# Side-chain requirements of a minibinder against a DUF2218 domain protein

The target is a DUF2218 domain-containing protein from Actinomycetes, with this sequence: MAETWTARAAVATDAAERYAKQLAAHLGRRAEVREEPGGRRVVLGDGSCLLVAGDTVLELSAEAPSAESLERVQHVVGSHLERFGSRRELVVDWSGPTS

The starting design is a 94-residue minibinder: MSEEEKRRRAAELYRRFLEVVVREGRRLGMSEEEIRREVAFLEEMIEQKREAGYTPAEILDLLAFFADDIIERASPESLAEFRELERRAQEVDQ

Backbone model:
């Protein structure tokens, strides 16, 4: 049975679009970035993360075919995003993984 | 050391870091446009973090984090330069 592992985070910020652009531009140097109607999808190995910028929140929706791949997506996206923010301005708390 | 002198020394460290990034980018075959975009990104980050009160050592750590693609592939000589710049930034912090 094929599995899809997912995790999401809602990152509180009033600069969601700017951070989404920065994250996609930086990661896009080594990874595919797809522009989608709902946002930007960064492809990381066999997984990906969809970045959707709202007015006061940056929504992160990560998915992968295994828990190990999902953890890698969560780590890459989360660590980069937190460092784009000022000291502890951006906190990424994942609600997964779930399958 | 006065705060003005610390700022001048830190600026010199950032400039040198970016110079090594440019040199390594060329050696690794990056186009001039790719190098320009990398430098512009790092310059923007330096200014943002400086304004947010980050110390020179903290800023150098972030530069290394975001330039990791280049640093991982750097020549031994350039890697030594990156390490020395980080060490000097810690000295400015003190």
């Amino acid at each position: 049975m094929a599995e899809t592992w997912t995790a999401r985070a809602a990152v509180a910020t009033d600069a969601a679009e700017r951070y989404a652009k920065q994250l996609a531009a930086h990661l896009g140097r080594r990874a595919e970035v797809r522009e989608e109607p709902g946002g930007r999808r960064v492809v990381l190995g066999d997984g990906s993360c969809l970045l959707v910028a709202g007015d006061t929140v940056l929504e992160l929706s990560a998915e992968a075919p295994s828990a190990e791949s999902l953890e890698r997506v969560q780590h890459v996206v989360g660590s980069h995003l937190e460092r784009f923010g000022s000291r502890r301005e951006l906190v990424v708390d994942w609600s997964g993984p779930t399958s | 050391m006065s705060e003005e002198e610390k700022r001048r020394r830190a600026a010199e460290l950032y400039r040198r870091f970016l110079e090594v990034v440019v040199r390594e980018g060329r050696r690794l075959g990056m186009s001039e446009e790719e190098i320009r975009r990398e430098v512009a990104f790092l310059e923007e980050m330096i200014e943002q973090k400086r304004e947010a009160g980050y110390t020179p050592a903290e800023i150098l750590d972030l530069l290394a984090f975001f330039a990791d693609d280049i640093i991982e592939r750097a020549s031994p000589e350039s890697l030594a330069e990156f390490r020395e710049l980080e060490r000097r930034a810690q000295e400015v912090d003190q």

The site is largely helical and rich in arginine, drawing on target segments Ala15 to Arg30 and His80 to Arg88. The binder meets it with helices 2 and 3 and their connecting loop. Initially, binder Phe41, Phe65 and Phe66 cover a patch formed by target His26, His80, Arg83 and Phe84. Binder Lys49 hydrogen-bonds to the target backbone, and acidic side chains pair with target Arg29, Arg30 and Arg87.

All structures and outcomes here are computed, so every verdict on binding is a prediction from a modelled interface rather than a measurement. Each mutant is made from, and compared with, the best design so far, called the baseline. Mutated positions always belong to the binder.

## 1. Positions 41 and 48

Changing phenylalanine 41 to leucine and glutamine 48 to tryptophan, both in helix 2, is strongly favored by the calculation. Gln48 only grazes target Arg18 and Gln22, whereas the broad indole ring lies against Ala15, Arg18 and Tyr19. Position 41 exchanges target Phe84 for Ala25. Added buried surface plausibly helps, although the contributions cannot be separated here. Both mutations enter the baseline.

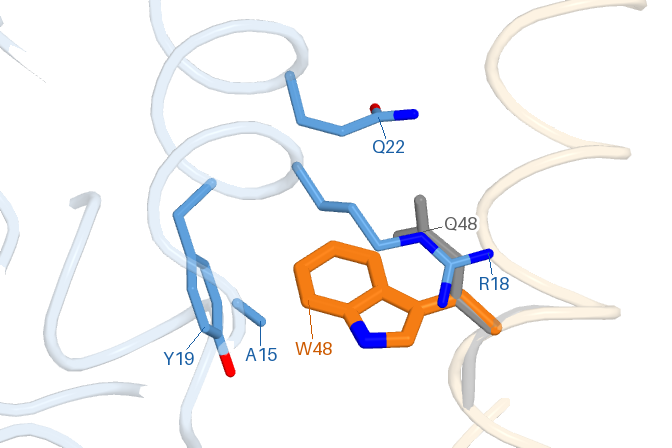
Glutamine 48 (gray, old binder overlaid on the new pose) to tryptophan (orange), with target Ala15, Arg18, Tyr19 and Gln22 in blue. Here and below, any dashes link polar atoms that lie close in one sampled model; the discussion ignores those that don't recur across predictions.

## 2. Positions 54 and 69

The calculation is indifferent to tyrosine 54 to histidine with aspartate 69 to isoleucine. In the loop, histidine still rests on target Arg87 but lacks tyrosine's hydrogen bond to Glu89. In helix 3, Ile69 trades salt bridges to target Arg29 and Arg30 for packing against Arg29, while binder Asp68 takes up Arg30, perhaps compensating. Neither mutation is kept.

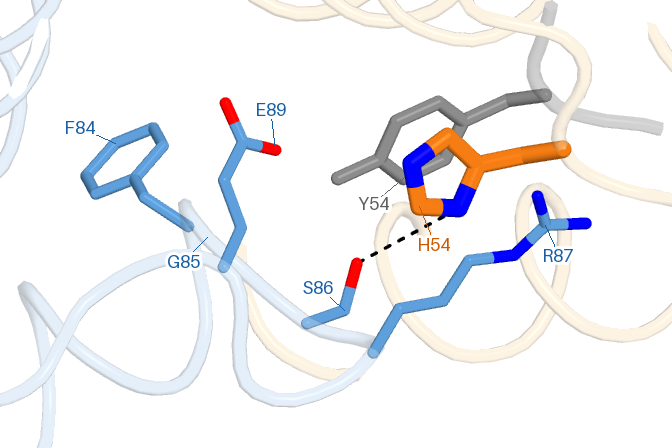
Tyrosine 54 to histidine, with target Phe84 through Arg87 and Glu89.

## 3. Position 48

Tryptophan 48 to aspartate is disfavored. The carboxylate forms a salt bridge with target Arg18, but the ring's packing across Ala15, Arg18 and Tyr19 disappears. Covering this surface appears to be worth more than matching its charge, and Trp48 stays.

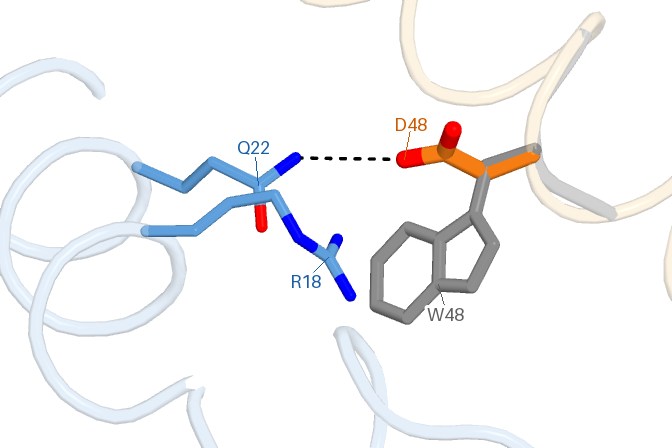
Tryptophan 48 to aspartate near target Arg18 and Gln22, with the old binder overlaid on the new pose.

## 4. Positions 49 and 53

Lysine 49 to serine, together with glycine 53 to glutamate, is strongly disfavored. The mutant has no reliable modelled placement, so only the baseline offers clues. There, Lys49 reaches from helix 2 to target Tyr19, Glu89 and the Phe84 backbone, and the loop backbone at Gly53 hydrogen-bonds to target Arg87. Serine may be too short, or the loop may tolerate glutamate poorly. The baseline stands.

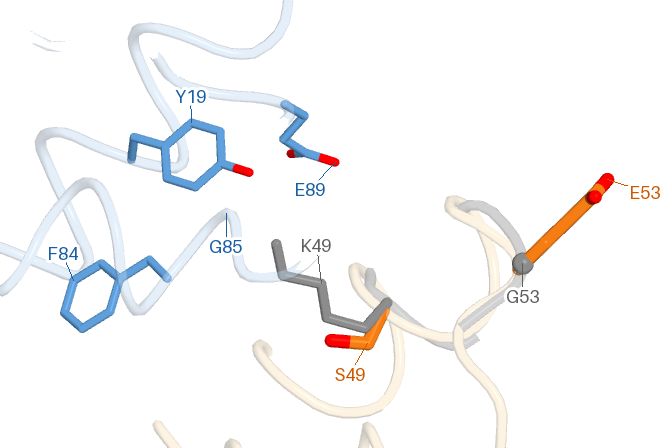
Lysine 49 to serine and glycine 53 to glutamate, overlaid on the baseline pose, with target Tyr19, Phe84, Gly85 and Glu89.

## 5. Positions 52 and 66

The calculation favors alanine 52 to aspartate combined with phenylalanine 66 to glutamine. Ala52, at the end of helix 2, scarcely reaches target Arg87, while aspartate settles against the oppositely charged Arg88. In helix 3, Gln66 gives up the ring's contact with target Phe84 but stays against His26 and adds a backbone hydrogen bond to it. Binder Tyr54 also gains hydrogen bonds to the target backbone. Either mutation could be responsible, and both are carried forward.

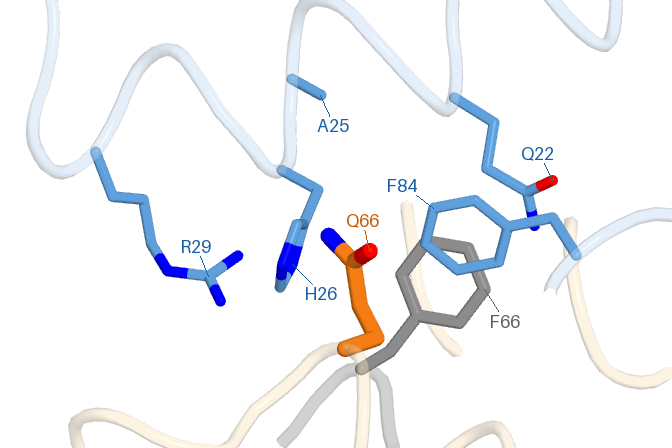
Phenylalanine 66 to glutamine, with target Gln22, Ala25, His26, Arg29 and Phe84.

## 6. Position 45

Methionine 45 to leucine, in helix 2, is favored. Both side chains lie against target Gln22 and Phe84, but the neighbours gain: binder Leu41 now meets target Lys21 and Gln22, and binder Trp48 picks up target Ala15. The branched, less flexible leucine may seat the helix more snugly. It joins the baseline.

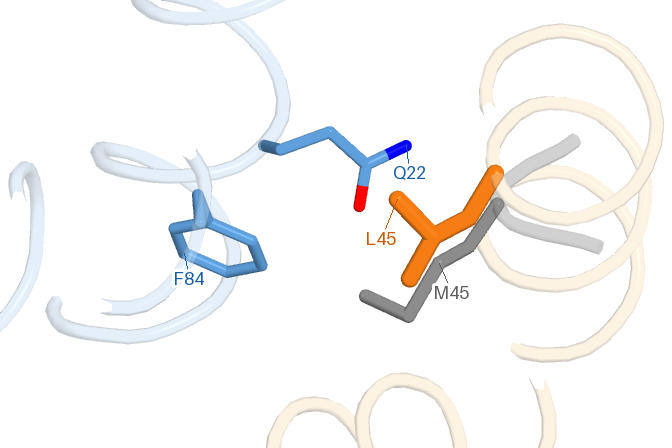
Methionine 45 to leucine, with target Gln22 and Phe84.

## 7. Positions 41 and 68

A mutant carrying leucine 41 to phenylalanine and aspartate 68 to glutamate is heavily disfavored. Phe41 keeps leucine's packing partners, target Lys21 and Ala25, yet binder Leu45 loses target Phe84 and binder Trp48 loses target Ala15. In helix 3, Glu68 leaves the salt bridge with target Arg30 for His26. The ring may displace helix 2, though the lost ion pair could also matter. Both mutations are dropped.

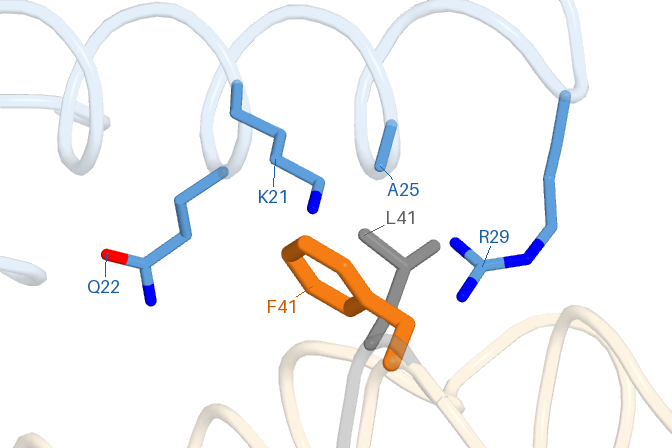
Leucine 41 to phenylalanine, with target Lys21, Gln22, Ala25 and Arg29.

## 8. Position 66

The calculation strongly disfavors glutamine 66 to isoleucine. In the current baseline, the glutamine side chain hydrogen-bonds to target Gln22, His26 and Arg29. Isoleucine preserves the bonds made by its backbone and touches target Phe84, but has no amide to sustain that network. Polar contacts seem to outweigh extra nonpolar packing here, and Gln66 remains.

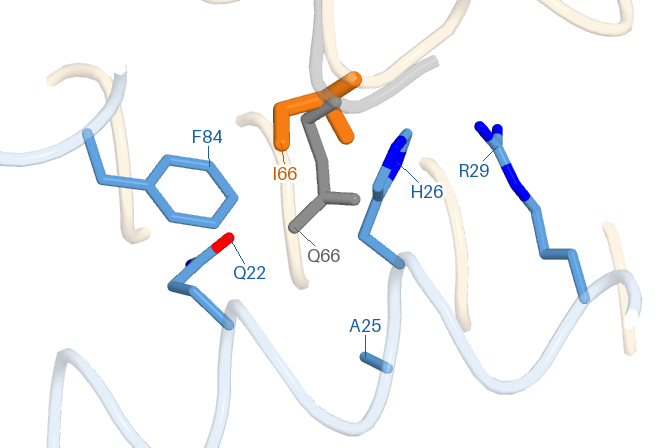
Glutamine 66 to isoleucine, with target Gln22, Ala25, His26, Arg29 and Phe84.

## 9. Position 45

Leucine 45 to lysine is disfavored by a wide margin. Lysine hydrogen-bonds to target Gln22 but abandons Phe84, and binder Gln66 loses its own bonds to Gln22. A charged group probably suits this enclosed spot poorly and may compete for Gln22. Leucine is retained.

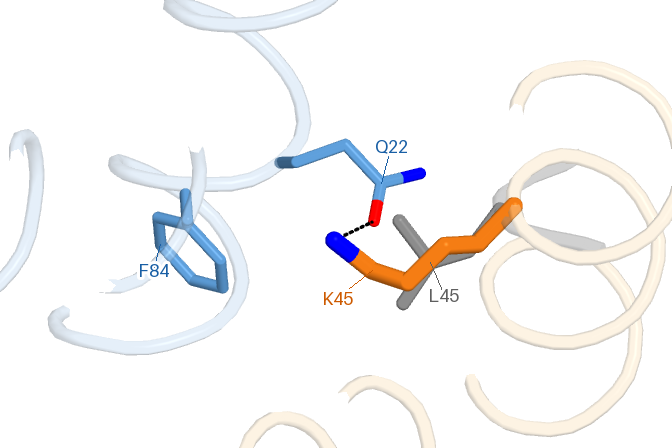
Leucine 45 to lysine, with target Gln22 and Phe84.

## 10. Positions 48 and 66

Pairing tryptophan 48 to aspartate with glutamine 66 to arginine is strongly disfavored. No dependable pose emerges from which to read new contacts. Asp48 is already unfavorable alone, and Arg66 may add to the cost by bringing bulk and positive charge near target Arg29. The baseline is unchanged.

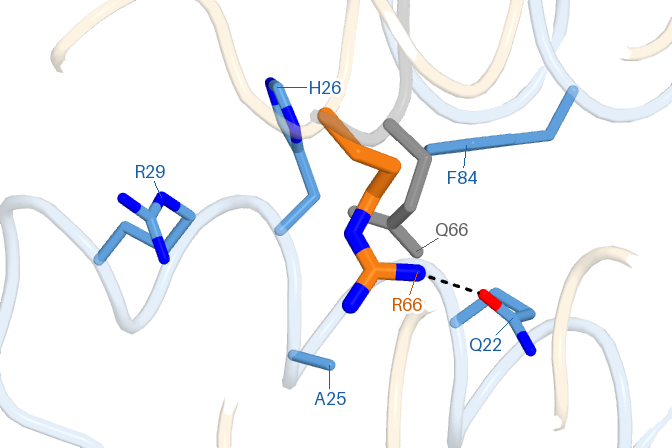
Glutamine 66 to arginine, with target Gln22, Ala25, His26, Arg29 and Phe84.

## 11. Positions 49 and 66

With lysine 49 to tyrosine and glutamine 66 to asparagine, the design is heavily disfavored. Tyr49 hydrogen-bonds to target Gln22 instead of the Phe84 backbone. Asn66 keeps an amide but makes none of glutamine's side-chain hydrogen bonds, presumably because it is a methylene shorter. Both losses may contribute, and neither mutation is kept.

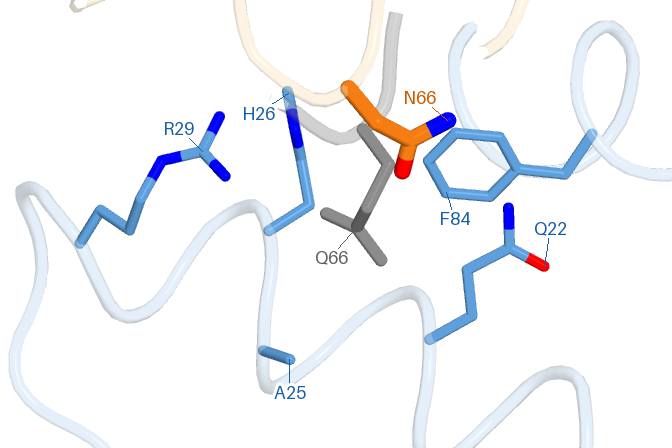
Glutamine 66 to asparagine, with target Gln22, Ala25, His26, Arg29 and Phe84.

## 12. Position 31

Serine 31 to proline is neither favored nor disfavored. This loop position has no persistent contact with the target in either form, which probably explains the tolerance. The baseline keeps serine.

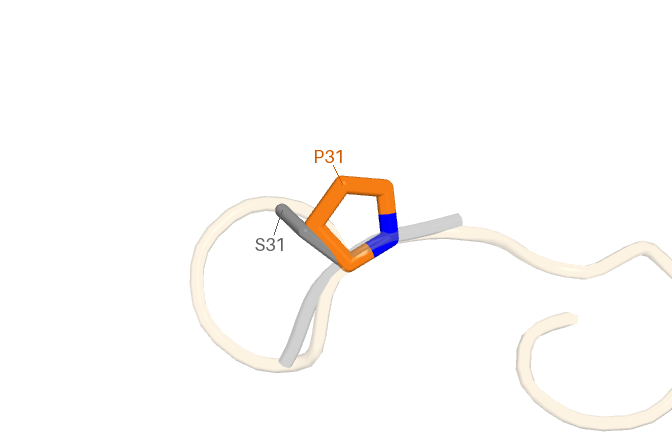
Serine 31 to proline, with no target residue near enough to draw.

## 13. Position 49

The calculation weighs heavily against lysine 49 to isoleucine. The hydrogen bond to the target Phe84 backbone disappears, and isoleucine merely brushes Arg18. Binder Leu45 and Trp48 also lose some packing. This single mutation suggests that lysine's long, amine-tipped chain anchors helix 2, consistent with the serine and tyrosine mutants. Lys49 stays.

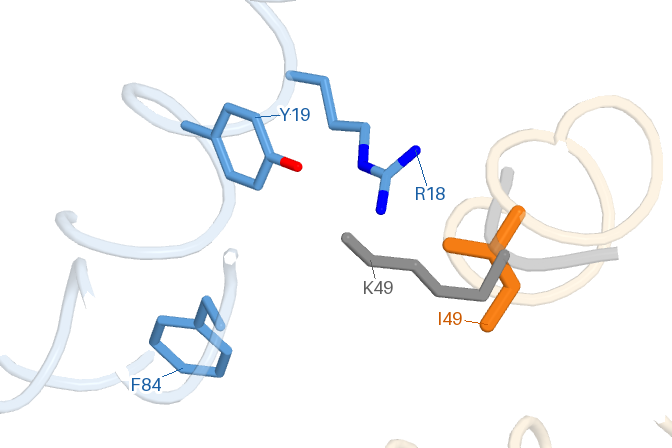
Lysine 49 to isoleucine, with target Arg18, Tyr19 and Phe84.

## 14. Positions 48 and 54

Tryptophan 48 to valine with tyrosine 54 to tryptophan is strongly disfavored. The mutant's position on the target is uncertain. Valine is probably too small to span target Ala15, Arg18, Tyr19 and Gln22 as tryptophan does, while a larger ring at 54 might disturb the loop's contact with target Arg87. Both are discarded.

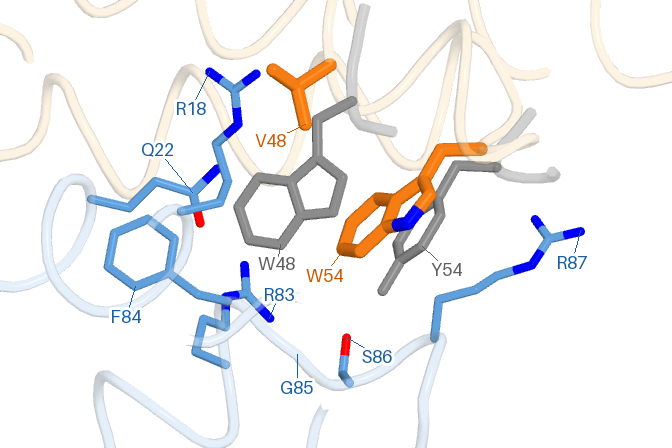
Tyrosine 54 to tryptophan and tryptophan 48 to valine, with target Arg18, Gln22 and Arg83 through Arg87.

## 15. Positions 53 and 62

The calculation disfavors glycine 53 to leucine with leucine 62 to valine. Both positions start with marginal contacts and gain firmer ones: the Leu53 backbone hydrogen-bonds to target Arg87, and Val62, in helix 3, meets target Phe84. These gains do not explain the result. The cost may lie at binder Gln66, which loses hydrogen bonds to target His26 and the Gln22 backbone. The baseline holds.

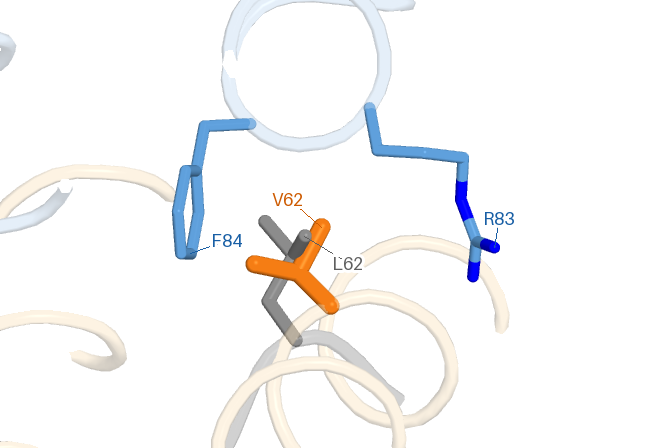
Leucine 62 to valine, with target Arg83 and Phe84.

## 16. Positions 41 and 52

Leucine 41 to lysine plus aspartate 52 to tyrosine is disfavored by a large margin. The model cannot place this mutant with confidence. Judging from the baseline, lysine would bring like charge toward target Lys21, and tyrosine would remove the salt bridge between binder Asp52 and target Arg88. Neither is adopted.

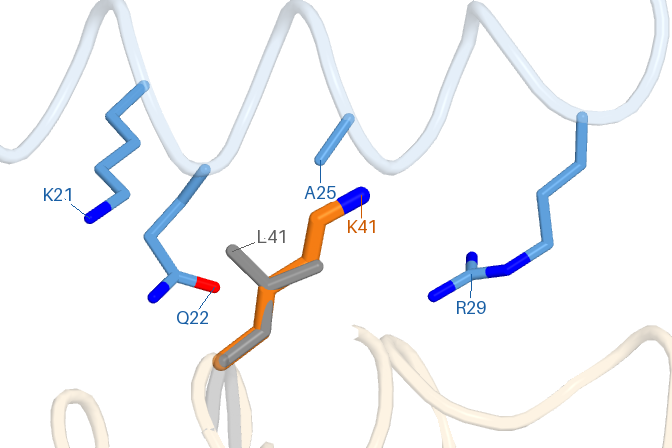
Leucine 41 to lysine, overlaid on the baseline pose, with target Lys21, Gln22, Ala25 and Arg29.

## The resulting design

The best design overall is mutant 6: MSEEEKRRRAAELYRRFLEVVVREGRRLGMSEEEIRREVALLEELIEWKREDGYTPAEILDLLAFQADDIIERASPESLAEFRELERRAQEVDQ

It differs from the start by Leu41, Leu45, Trp48, Asp52 and Gln66. The calculation strongly favors it over the starting design and predicts its interface with confidence.

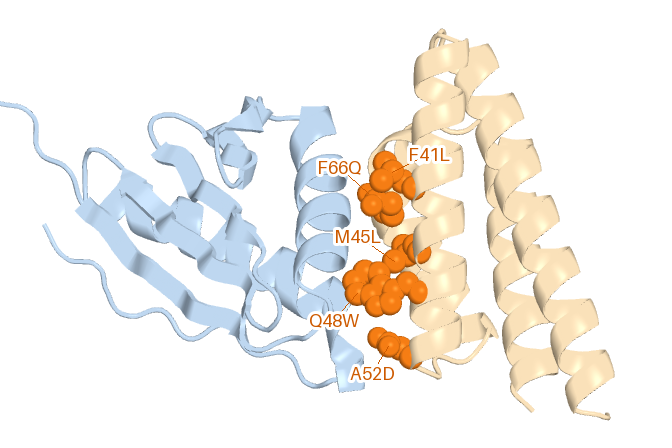
The final complex, with the target pale blue, the binder pale orange and side chains that differ from the start as orange spheres.

## What the target asks of a binder

The predictions favor a nonpolar ridge along binder helix 2, with leucine at 45 against target Gln22 and Phe84 and a large aromatic ring at 48 over target Ala15, Arg18 and Tyr19. They also favor polar side chains with sufficient reach: lysine at 49 for the target Phe84 backbone, and glutamine at 66 for target Gln22, His26 and Arg29. Single mutations support each of these choices, whereas Leu41 and Asp52 rest on paired mutations only.

Around this core, the modelled binder lays Phe65 on target His26, His80, Arg83 and Phe84, and Tyr54 on target Arg87. An acidic rim, including binder Glu38, Glu44, Glu51, Asp52, Glu58 and Glu72, complements the target's basic residues, though most of it is untested.

The predictions argue against a charge at 45, a small side chain at 48, and nonpolar replacements at 49 or 66. Less directly, they discourage bulk or positive charge at 41 and a shorter or basic residue at 66. Even on this arginine-rich surface, they favor keeping the core packing over trading it for a new salt bridge.